The target is a DGC domain protein from Methanomicrobiales.

Target sequence: MPIVLITCSGLSNVGRLTEQVGRQILTRRPGRVEWVRAQAGPKAIADAVAEASCVFVLDGCKDCCGSKKADEAGVKPSIRLMATKLGIVKDSRAEVRYDEIEAIQNATDLL

Starting nanobody, numbered sequentially along the chain: EVQLVESGGGLVQAGGSLRLSCVASGIDVSNEVMAWYRQPPGNERDWVATINRRGTRYADSVKGRFTVSRDNAKNTLYLQMNSLEPEDTATYYCWDNKHDIWGQGTLVTVSS

Predicted structure:
Amino acid sequence: MPIVLITCSGLSNVGRLTEQVGRQILTRRPGRVEWVRAQAGPKAIADAVAEASCVFVLDGCKDCCGSKKADEAGVKPSIRLMATKLGIVKDSRAEVRYDEIEAIQNATDLL
Amino acid sequence: EVQLVESGGGLVQAGGSLRLSCVASGIDVSNEVMAWYRQPPGNERDWVATINRRGTRYADSVKGRFTVSRDNAKNTLYLQMNSLEPEDTATYYCWDNKHDIWGQGTLVTVSS
Repeated sequence: MPIVLITCSGLSNVGRLTEQVGRQILTRRPGRVEWVRAQAGPKAIADAVAEASCVFVLDGCKDCCGSKKADEAGVKPSIRLMATKLGIVKDSRAEVRYDEIEAIQNATDLL
Repeated sequence: EVQLVESGGGLVQAGGSLRLSCVASGIDVSNEVMAWYRQPPGNERDWVATINRRGTRYADSVKGRFTVSRDNAKNTLYLQMNSLEPEDTATYYCWDNKHDIWGQGTLVTVSS
């Protein structure tokens, strides 16, 4: 039974951070999650979660693009995390930092 | 029903220490992603610290002075605050990620 991880597709540092976390989980724990980007749309999300045991949404900020796409797909996330609520500062001109990736991936508890 | 109740706030002199408690009911604090926030007078809530199963993380302004811990037997989250400065004056809130709920807050006033 797979865990589905939905990440934000925003262009800000916090949006890019969620995708970097998704990429790290796929690389370091192959098969741990099925990763779906919010940009893939509600149909792709619905298809991915059809047999999921857990649906995990990782948003960058209060814009909640991952959560909104899950809602459009009729999906209730099992777990939601938001990078800015965990102390990551949104700054569209900032680079994603390694310590921020580590902080958010640790909060997922998926590694 | 999930509920968080902060306590331990009060008046303390600069350089002093204080320990805040957040007693939880309806959740098991041992596995939750939880955080401390603070709201200085007339300002927005600022993130202070996060705790999860893998460890803790702190805002730069409190790193080295504040420590988050859990007492699973008492279902309680703590914030140990040392070397307090007047800038630490705020209402402190406990937050649970899973339910997106806050406690009522506890006021900390640091006098010079």

Every structure and every effect on binding described here is a computational prediction, and none has been measured.

Trial 1 makes three changes to the starting nanobody, the initial template: Asn52→Thr and Arg54→Ile in CDR2, and Asn97→Arg in CDR3. Asn52 rests on the target's Ala107, and Asn97 hydrogen-bonds to the backbone of its Arg80. Arg54 lies against target Asn106, forms a salt bridge with Asp109 and bonds to the Leu111 backbone. The predicted effect is strongly negative. No reliable complex emerges, and no single change can be blamed.

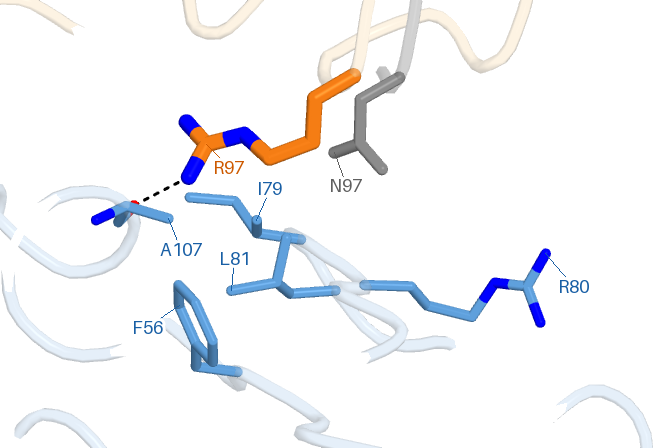
Asn97→Arg near Phe56, Ile79, Arg80 and Leu81, with the old side chain gray, the new one orange and target residues blue. These views use one predicted model apiece and draw its polar contacts as dashes; the description keeps to bonds found in a majority of the models.

Trial 2 tests Arg57→Ser in CDR2, where the arginine hydrogen-bonds to the backbone of target Leu86. This is predicted to impair binding severely, and the nanobody's placement becomes uncertain. Serine is probably too short to reach that backbone.

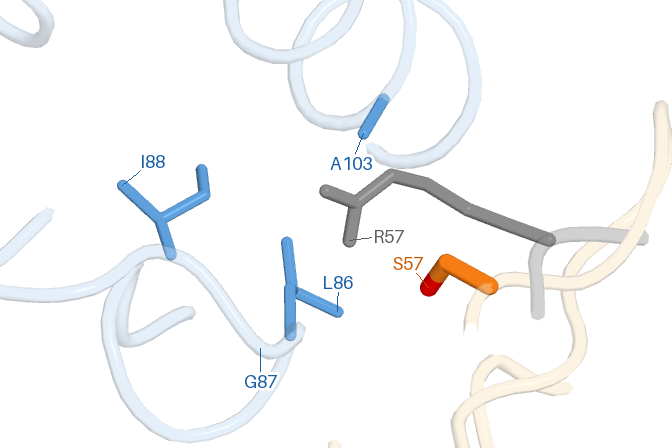
Arg57→Ser beside target Leu86, Gly87, Ile88 and Ala103.

In trial 3, Trp95→Gln replaces a CDR3 ring that lies against the target's helical Lys85 and Leu86. Predicted binding falls sharply, with no dependable pose. A flexible, polar glutamine may be a poor substitute for the broad indole, whether in covering the target or in supporting the nanobody's own loop.

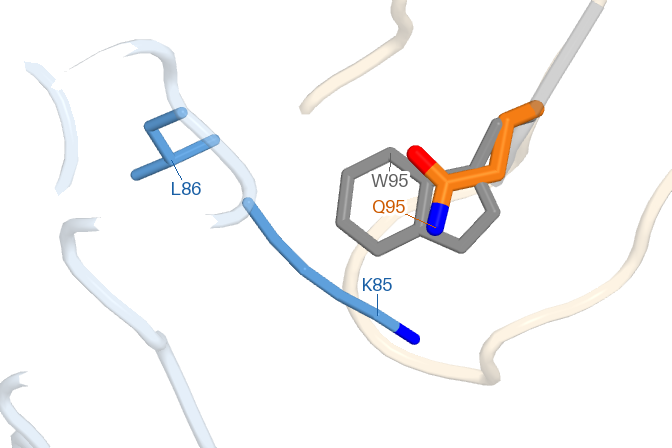
Trp95→Gln, overlaid on the template's pose, with target Lys85 and Leu86.

Trial 4, Arg54→Glu, reverses the charge of the residue that touches the target's Asn106, Asp109 and Leu111. The predicted effect is large and negative. The complex is too uncertain to read, but a glutamate would plausibly be repelled by Asp109.

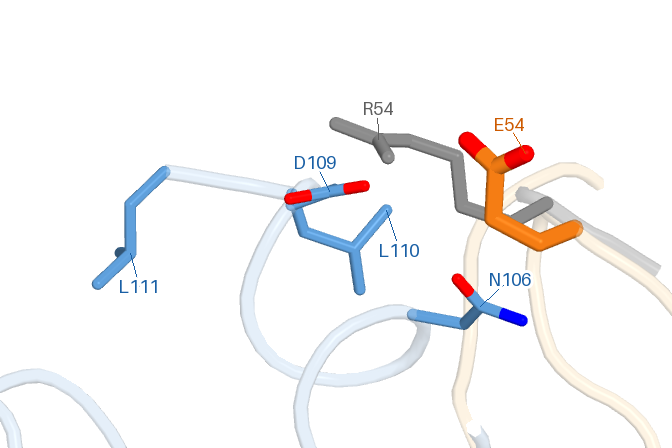
Arg54→Glu near target Asn106, Asp109 and Leu111.

Trial 5 is Thr50→Lys, at a CDR2 position that only grazes target Leu86. It is predicted to impair binding greatly, leaving no convincing pose. A long, charged side chain may be hard to accommodate next to that leucine.

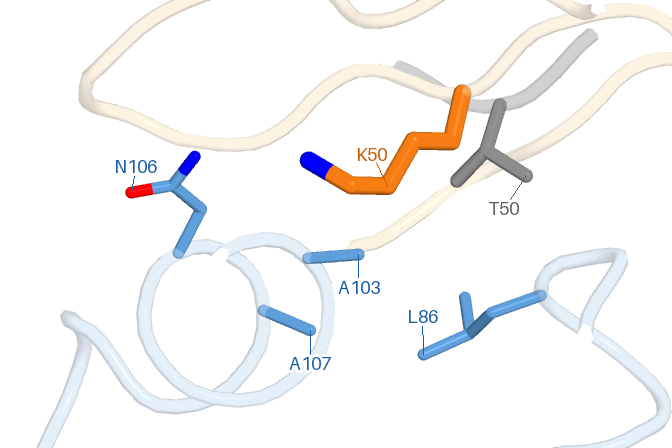
Thr50→Lys among target Leu86, Ala103, Asn106 and Ala107.

Trial 6 combines Thr50→Asn, Arg54→Ile and His99→Pro. Thr50 brushes target Leu86, Arg54 engages Asn106, Asp109 and Leu111, and His99 in CDR3 has no consistent contact. The predicted effect is positive, and this variant becomes the template. Asn50 packs against Leu86 and hydrogen-bonds to its backbone, Ile54 keeps only the Asn106 contact, and Pro99 stays clear of the target. The nanobody's Val33 also gains contact with Leu86, and its Lys98 bonds to the backbone of target Ser78. Credit cannot be divided, but the salt bridge from position 54 appears dispensable here.

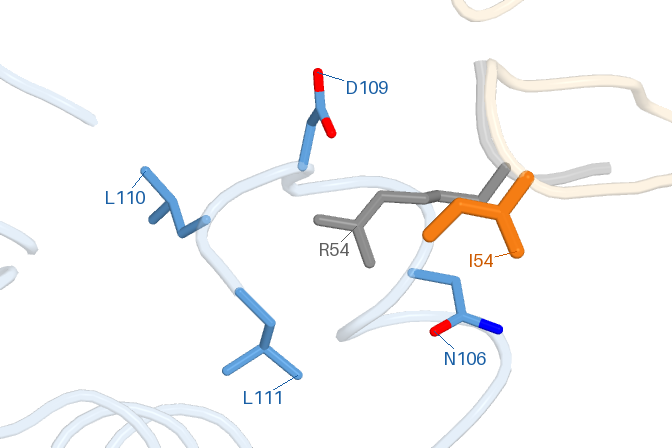
Arg54→Ile with target Asn106, Asp109 and Leu111.

Trial 7 makes Asn52→Thr alone, at the residue resting on target Ala107. The change is predicted to improve binding and joins the template. Thr52 touches the same alanine, while the nanobody's Trp95 loses its packing against Leu86, so the contacts do not explain the gain. A compact threonine may simply sit better against the helix.

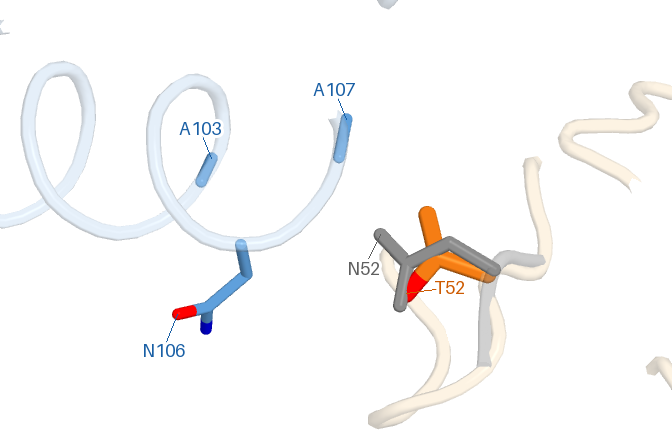
Asn52→Thr beside target Ala103, Asn106 and Ala107.

Trial 8 pairs Arg53→Lys in CDR2 with Asn97→Tyr. Arg53 lies against target Asp109 and forms a salt bridge with it, and Asn97 bonds to the Arg80 backbone. Together they have a strongly negative predicted effect, and no trustworthy complex forms. Lysine keeps the charge but lacks arginine's flat hydrogen-bonding head, and tyrosine adds rigid bulk. Either could be responsible.

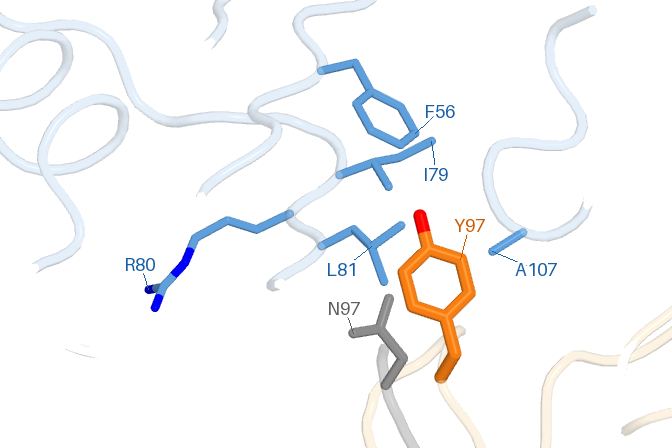
Asn97→Tyr near target Phe56, Ile79, Arg80 and Leu81.

In trial 9, Lys98→Gly removes the side chain of a CDR3 residue that hydrogen-bonds to the backbone of target Ser78. Binding is predicted to suffer badly, and the pose is unresolved. With Asn97 next door, the loop may depend on that bond, or glycine may leave it too mobile.

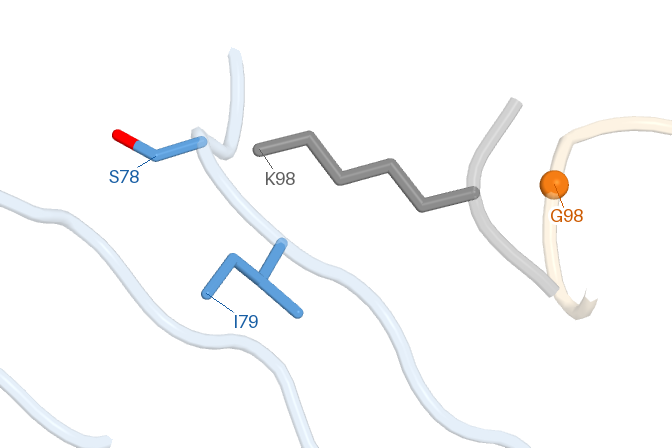
Lys98→Gly, overlaid on the template's pose, with target Ser78 and Ile79.

Trial 10 brings Val33→Gly in CDR1 together with Arg57→Tyr. Val33 packs against the target's Leu81 and Leu86, while Arg57 bonds to the Leu86 backbone and now also touches Ala103. The pair is predicted to impair binding heavily, and no reliable placement is found. Lost hydrophobic packing and a lost hydrogen bond are both plausible causes.

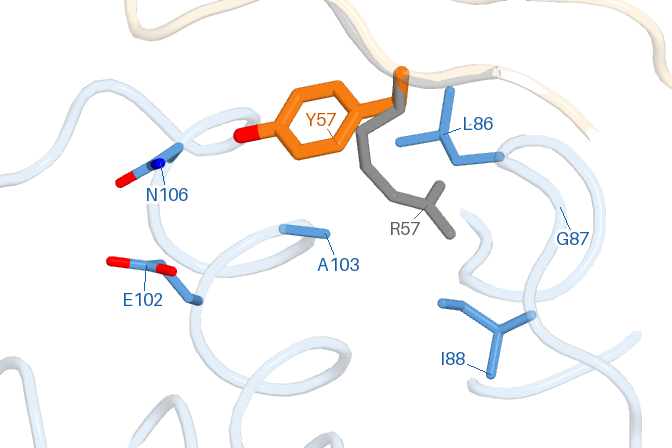
Arg57→Tyr, overlaid on the template's pose, near target Leu86, Gly87, Ile88 and Ala103.

Trial 11 tries Asn97→Trp at the residue bonded to the target's Arg80 backbone. The predicted effect is sharply negative, without a credible pose. Although the neighboring target residues are largely hydrophobic, a rigid indole may be unable to fit among them while keeping a backbone hydrogen bond.

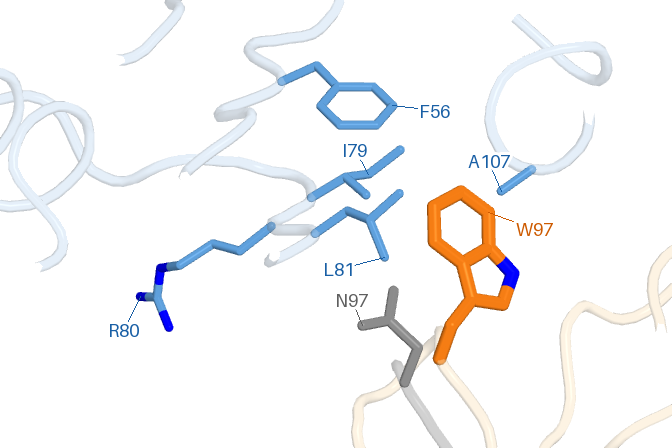
Asn97→Trp among target Phe56, Ile79, Arg80, Leu81 and Ala107.

Trial 12 makes Thr52→Trp and Asn97→Asp, replacing the residues that meet target Ala107 and the Arg80 backbone, respectively. Predicted binding is much weaker, and the complex is ill defined. Tryptophan may crowd the helix, and aspartate's side chain cannot donate a hydrogen bond as asparagine's can, but the trial does not separate these possibilities.

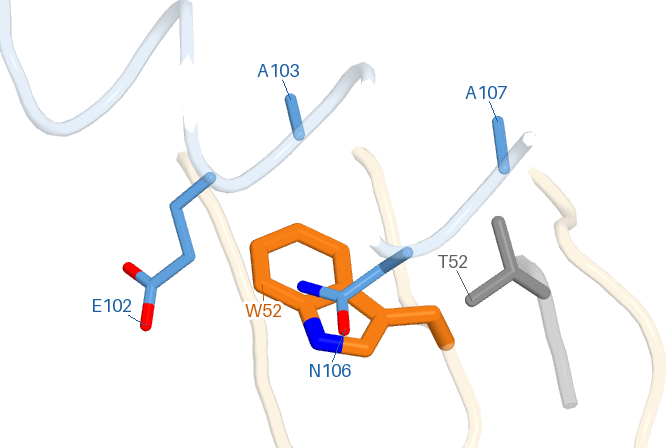
Thr52→Trp beside target Glu102, Ala103, Asn106 and Ala107.

Trial 13 combines Arg57→Tyr with Lys98→Tyr. Arg57 contacts the target's Leu86 backbone and Ala103, and Lys98 reaches its Ser78 backbone. A large negative effect is predicted, again with no settled pose. Neither change is isolated, though every replacement of Arg57 so far accompanies a steep drop, which suggests that its reach and hydrogen bonding matter.

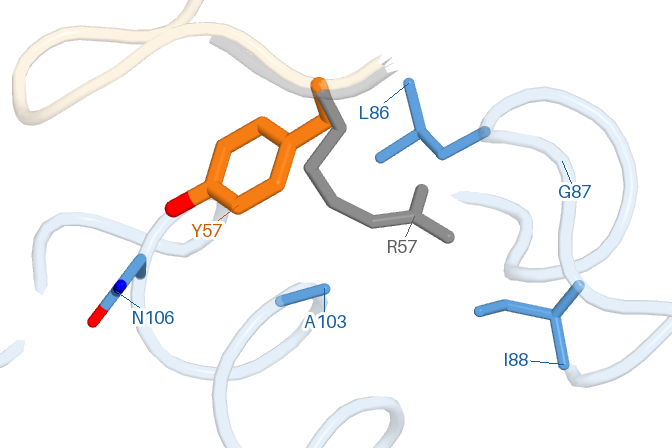
Arg57→Tyr, overlaid on the template's pose, with target Leu86, Ile88, Ala103 and Asn106.

Trial 14 makes Asn97→Arg and Lys98→Gly, at the residues bonded to the backbones of target Arg80 and Ser78. This is predicted to improve binding, and both changes enter the template. Arg97 packs against Phe56, Ile79 and Leu81 on the target's strands and hydrogen-bonds to the backbones of Ala107 and Thr108. Gly98 makes no lasting contact. Elsewhere on the nanobody, Thr52 gains packing with Asn106 and Trp102 with Lys85, while Val33 loses it with Leu86 and Arg53 with Asp109.

Arginine seems suited to this site because its long stem can cover hydrophobic residues while its tip bonds to the end of a helix. Lys98→Gly alone is harmful in the trial 9 prediction, so Arg97 probably compensates for it or benefits from the added flexibility. Context evidently matters, since all the changes from trial 1 now sit in the template.

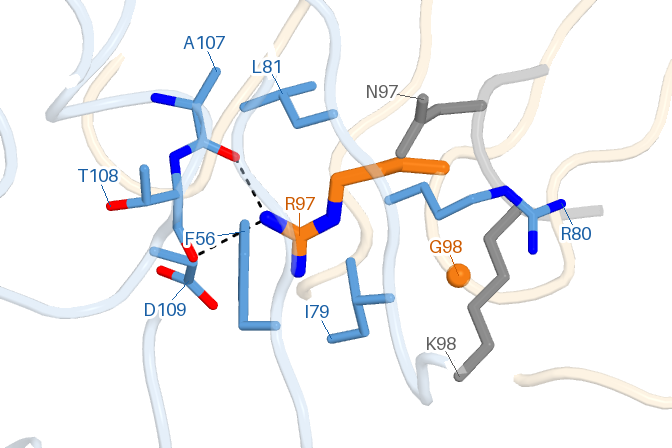
Asn97→Arg and Lys98→Gly with target Phe56, Ile79, Leu81, Ala107 and Thr108.

Trial 15 tests Asn50→Ile. In this template, Asn50 packs against target Leu86. The predicted effect is negative. Ile50 makes only glancing contact with Leu86 and Ala107. The nanobody's Val33 picks up Asp109, but Thr52 loses Ala107, and both the Asp100 salt bridge and the Trp102 packing with target Lys85 disappear. A branched side chain may shift the nanobody slightly, so that extra hydrophobicity brings no closer fit.

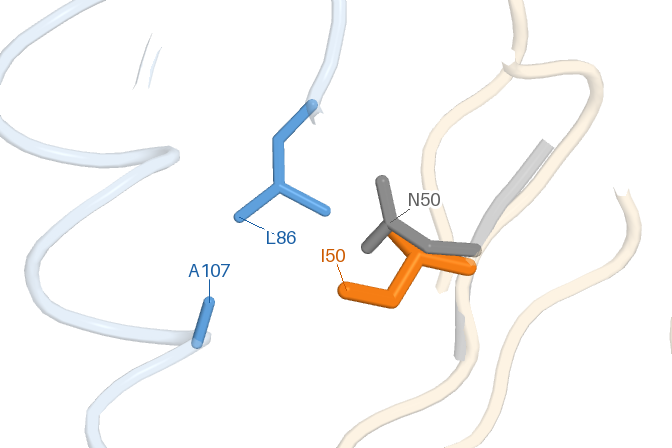
Asn50→Ile between target Leu86 and Ala107.

Trial 16 pairs Arg97→Ile with Gly98→Asn. Arg97 spans the target's Phe56, Ile79 and Leu81 and the Ala107 and Thr108 backbones, while Gly98 has no steady partner. The changes are predicted to impair binding substantially. Ile97 still packs against Ile79 and Leu81 but loses Phe56 and the hydrogen bonds. New contacts from Asn98 to Ile79 and from the nanobody's Ile54 to Asp109 do not make up for this. Hydrophobic packing alone is probably insufficient at position 97, although losing the glycine may contribute.

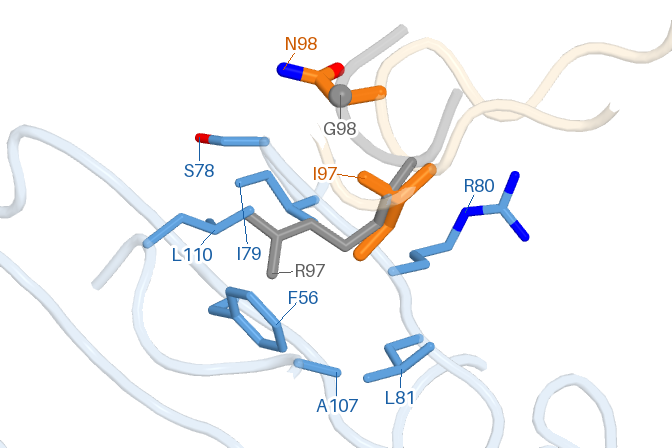
Arg97→Ile and Gly98→Asn near target Phe56, Ile79, Leu81 and Ala107.

Trial 17 is Trp95→Tyr, at a residue that now only skims the target's Leu81, Lys85 and Leu86. The predicted effect is strongly negative, with no reliable pose. Such light contacts do not account for the drop. Given the similar result with glutamine, tryptophan may help hold the nanobody's binding surface in shape.

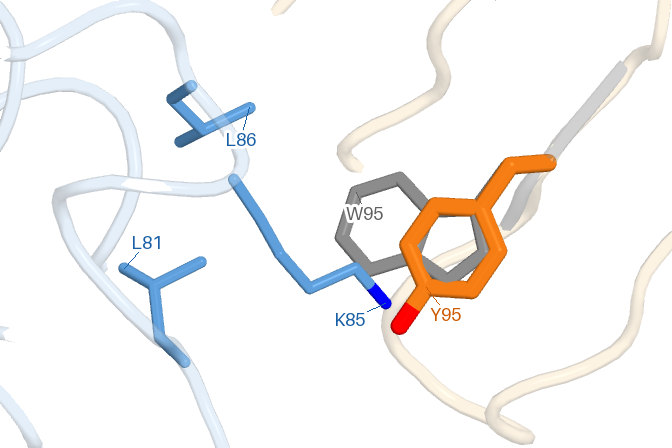
Trp95→Tyr, overlaid on the template's pose, with target Leu81, Lys85 and Leu86.

Trial 18 makes Thr52→Phe, Ile54→Gln and Arg97→Trp. Thr52 touches the target's Asn106 and Ala107, Ile54 touches Asn106, and Arg97 links the Phe56, Ile79 and Leu81 patch to the Ala107 and Thr108 backbones. Predicted binding drops steeply, and the nanobody has no dependable placement. The cause cannot be assigned, but the result agrees with earlier trials that put large rings at positions 52 or 97.

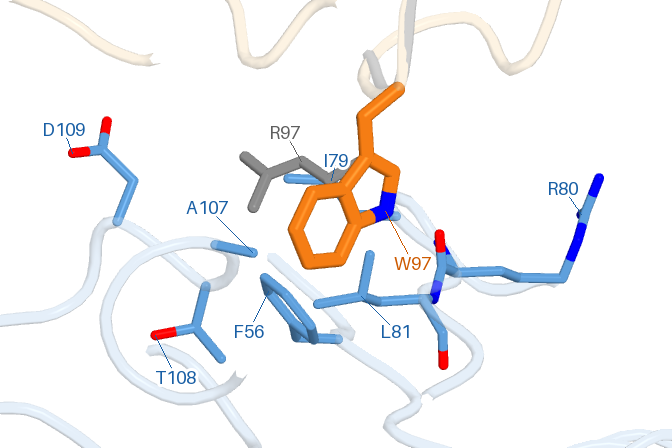
Arg97→Trp, overlaid on the template's pose, among target Phe56, Ile79, Leu81, Ala107 and Thr108.

The best design is the template from trial 14, carrying Thr50→Asn, Asn52→Thr, Arg54→Ile, Asn97→Arg, Lys98→Gly and His99→Pro. It is predicted to bind far better than the starting nanobody, and its interface is modelled with confidence.

Final sequence: EVQLVESGGGLVQAGGSLRLSCVASGIDVSNEVMAWYRQPPGNERDWVANITRIGTRYADSVKGRFTVSRDNAKNTLYLQMNSLEPEDTATYYCWDRGPDIWGQGTLVTVSS

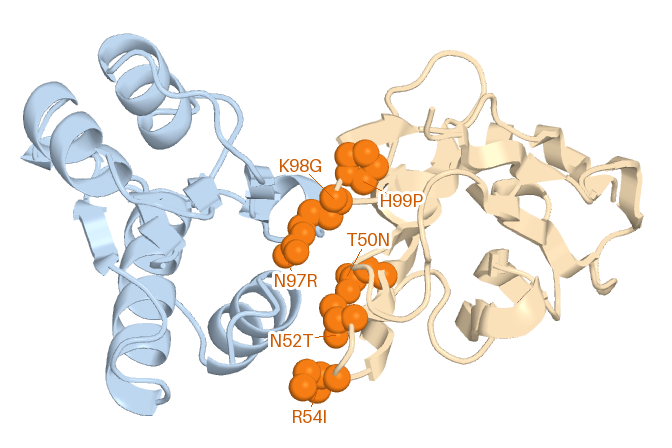
The final complex, with the target pale blue, the nanobody pale orange and side chains that differ from the start as orange spheres.

The predictions favor a binder that combines hydrophobic packing with hydrogen bonds to the target's backbone. At position 97 they favor arginine, alongside Gly98, long enough to cross the target's Phe56, Ile79 and Leu81 and bond to Ala107 and Thr108. Around target Leu86, they favor a compact, polar Asn50 and a long hydrogen-bond donor in Arg57. The best design also surrounds the target's Lys85 to Gly87 stretch with framework Tyr37, Trp47 and Trp102, and its Asp100 forms salt bridges with target Arg80 and Lys85, though none of these binder residues is varied.

Along the target's Asn106 and Ala107, the predictions favor modest side chains, as in Val33, Thr52 and Ile54, with Arg53 supplying a positive charge for Asp109. They argue against an acid at binder position 54, lysine or isoleucine at 50, and replacing Trp95 or Arg57. Large rings at 52 or 97 also appear only in poorly predicted designs, as does Gly98 without Arg97 beside it.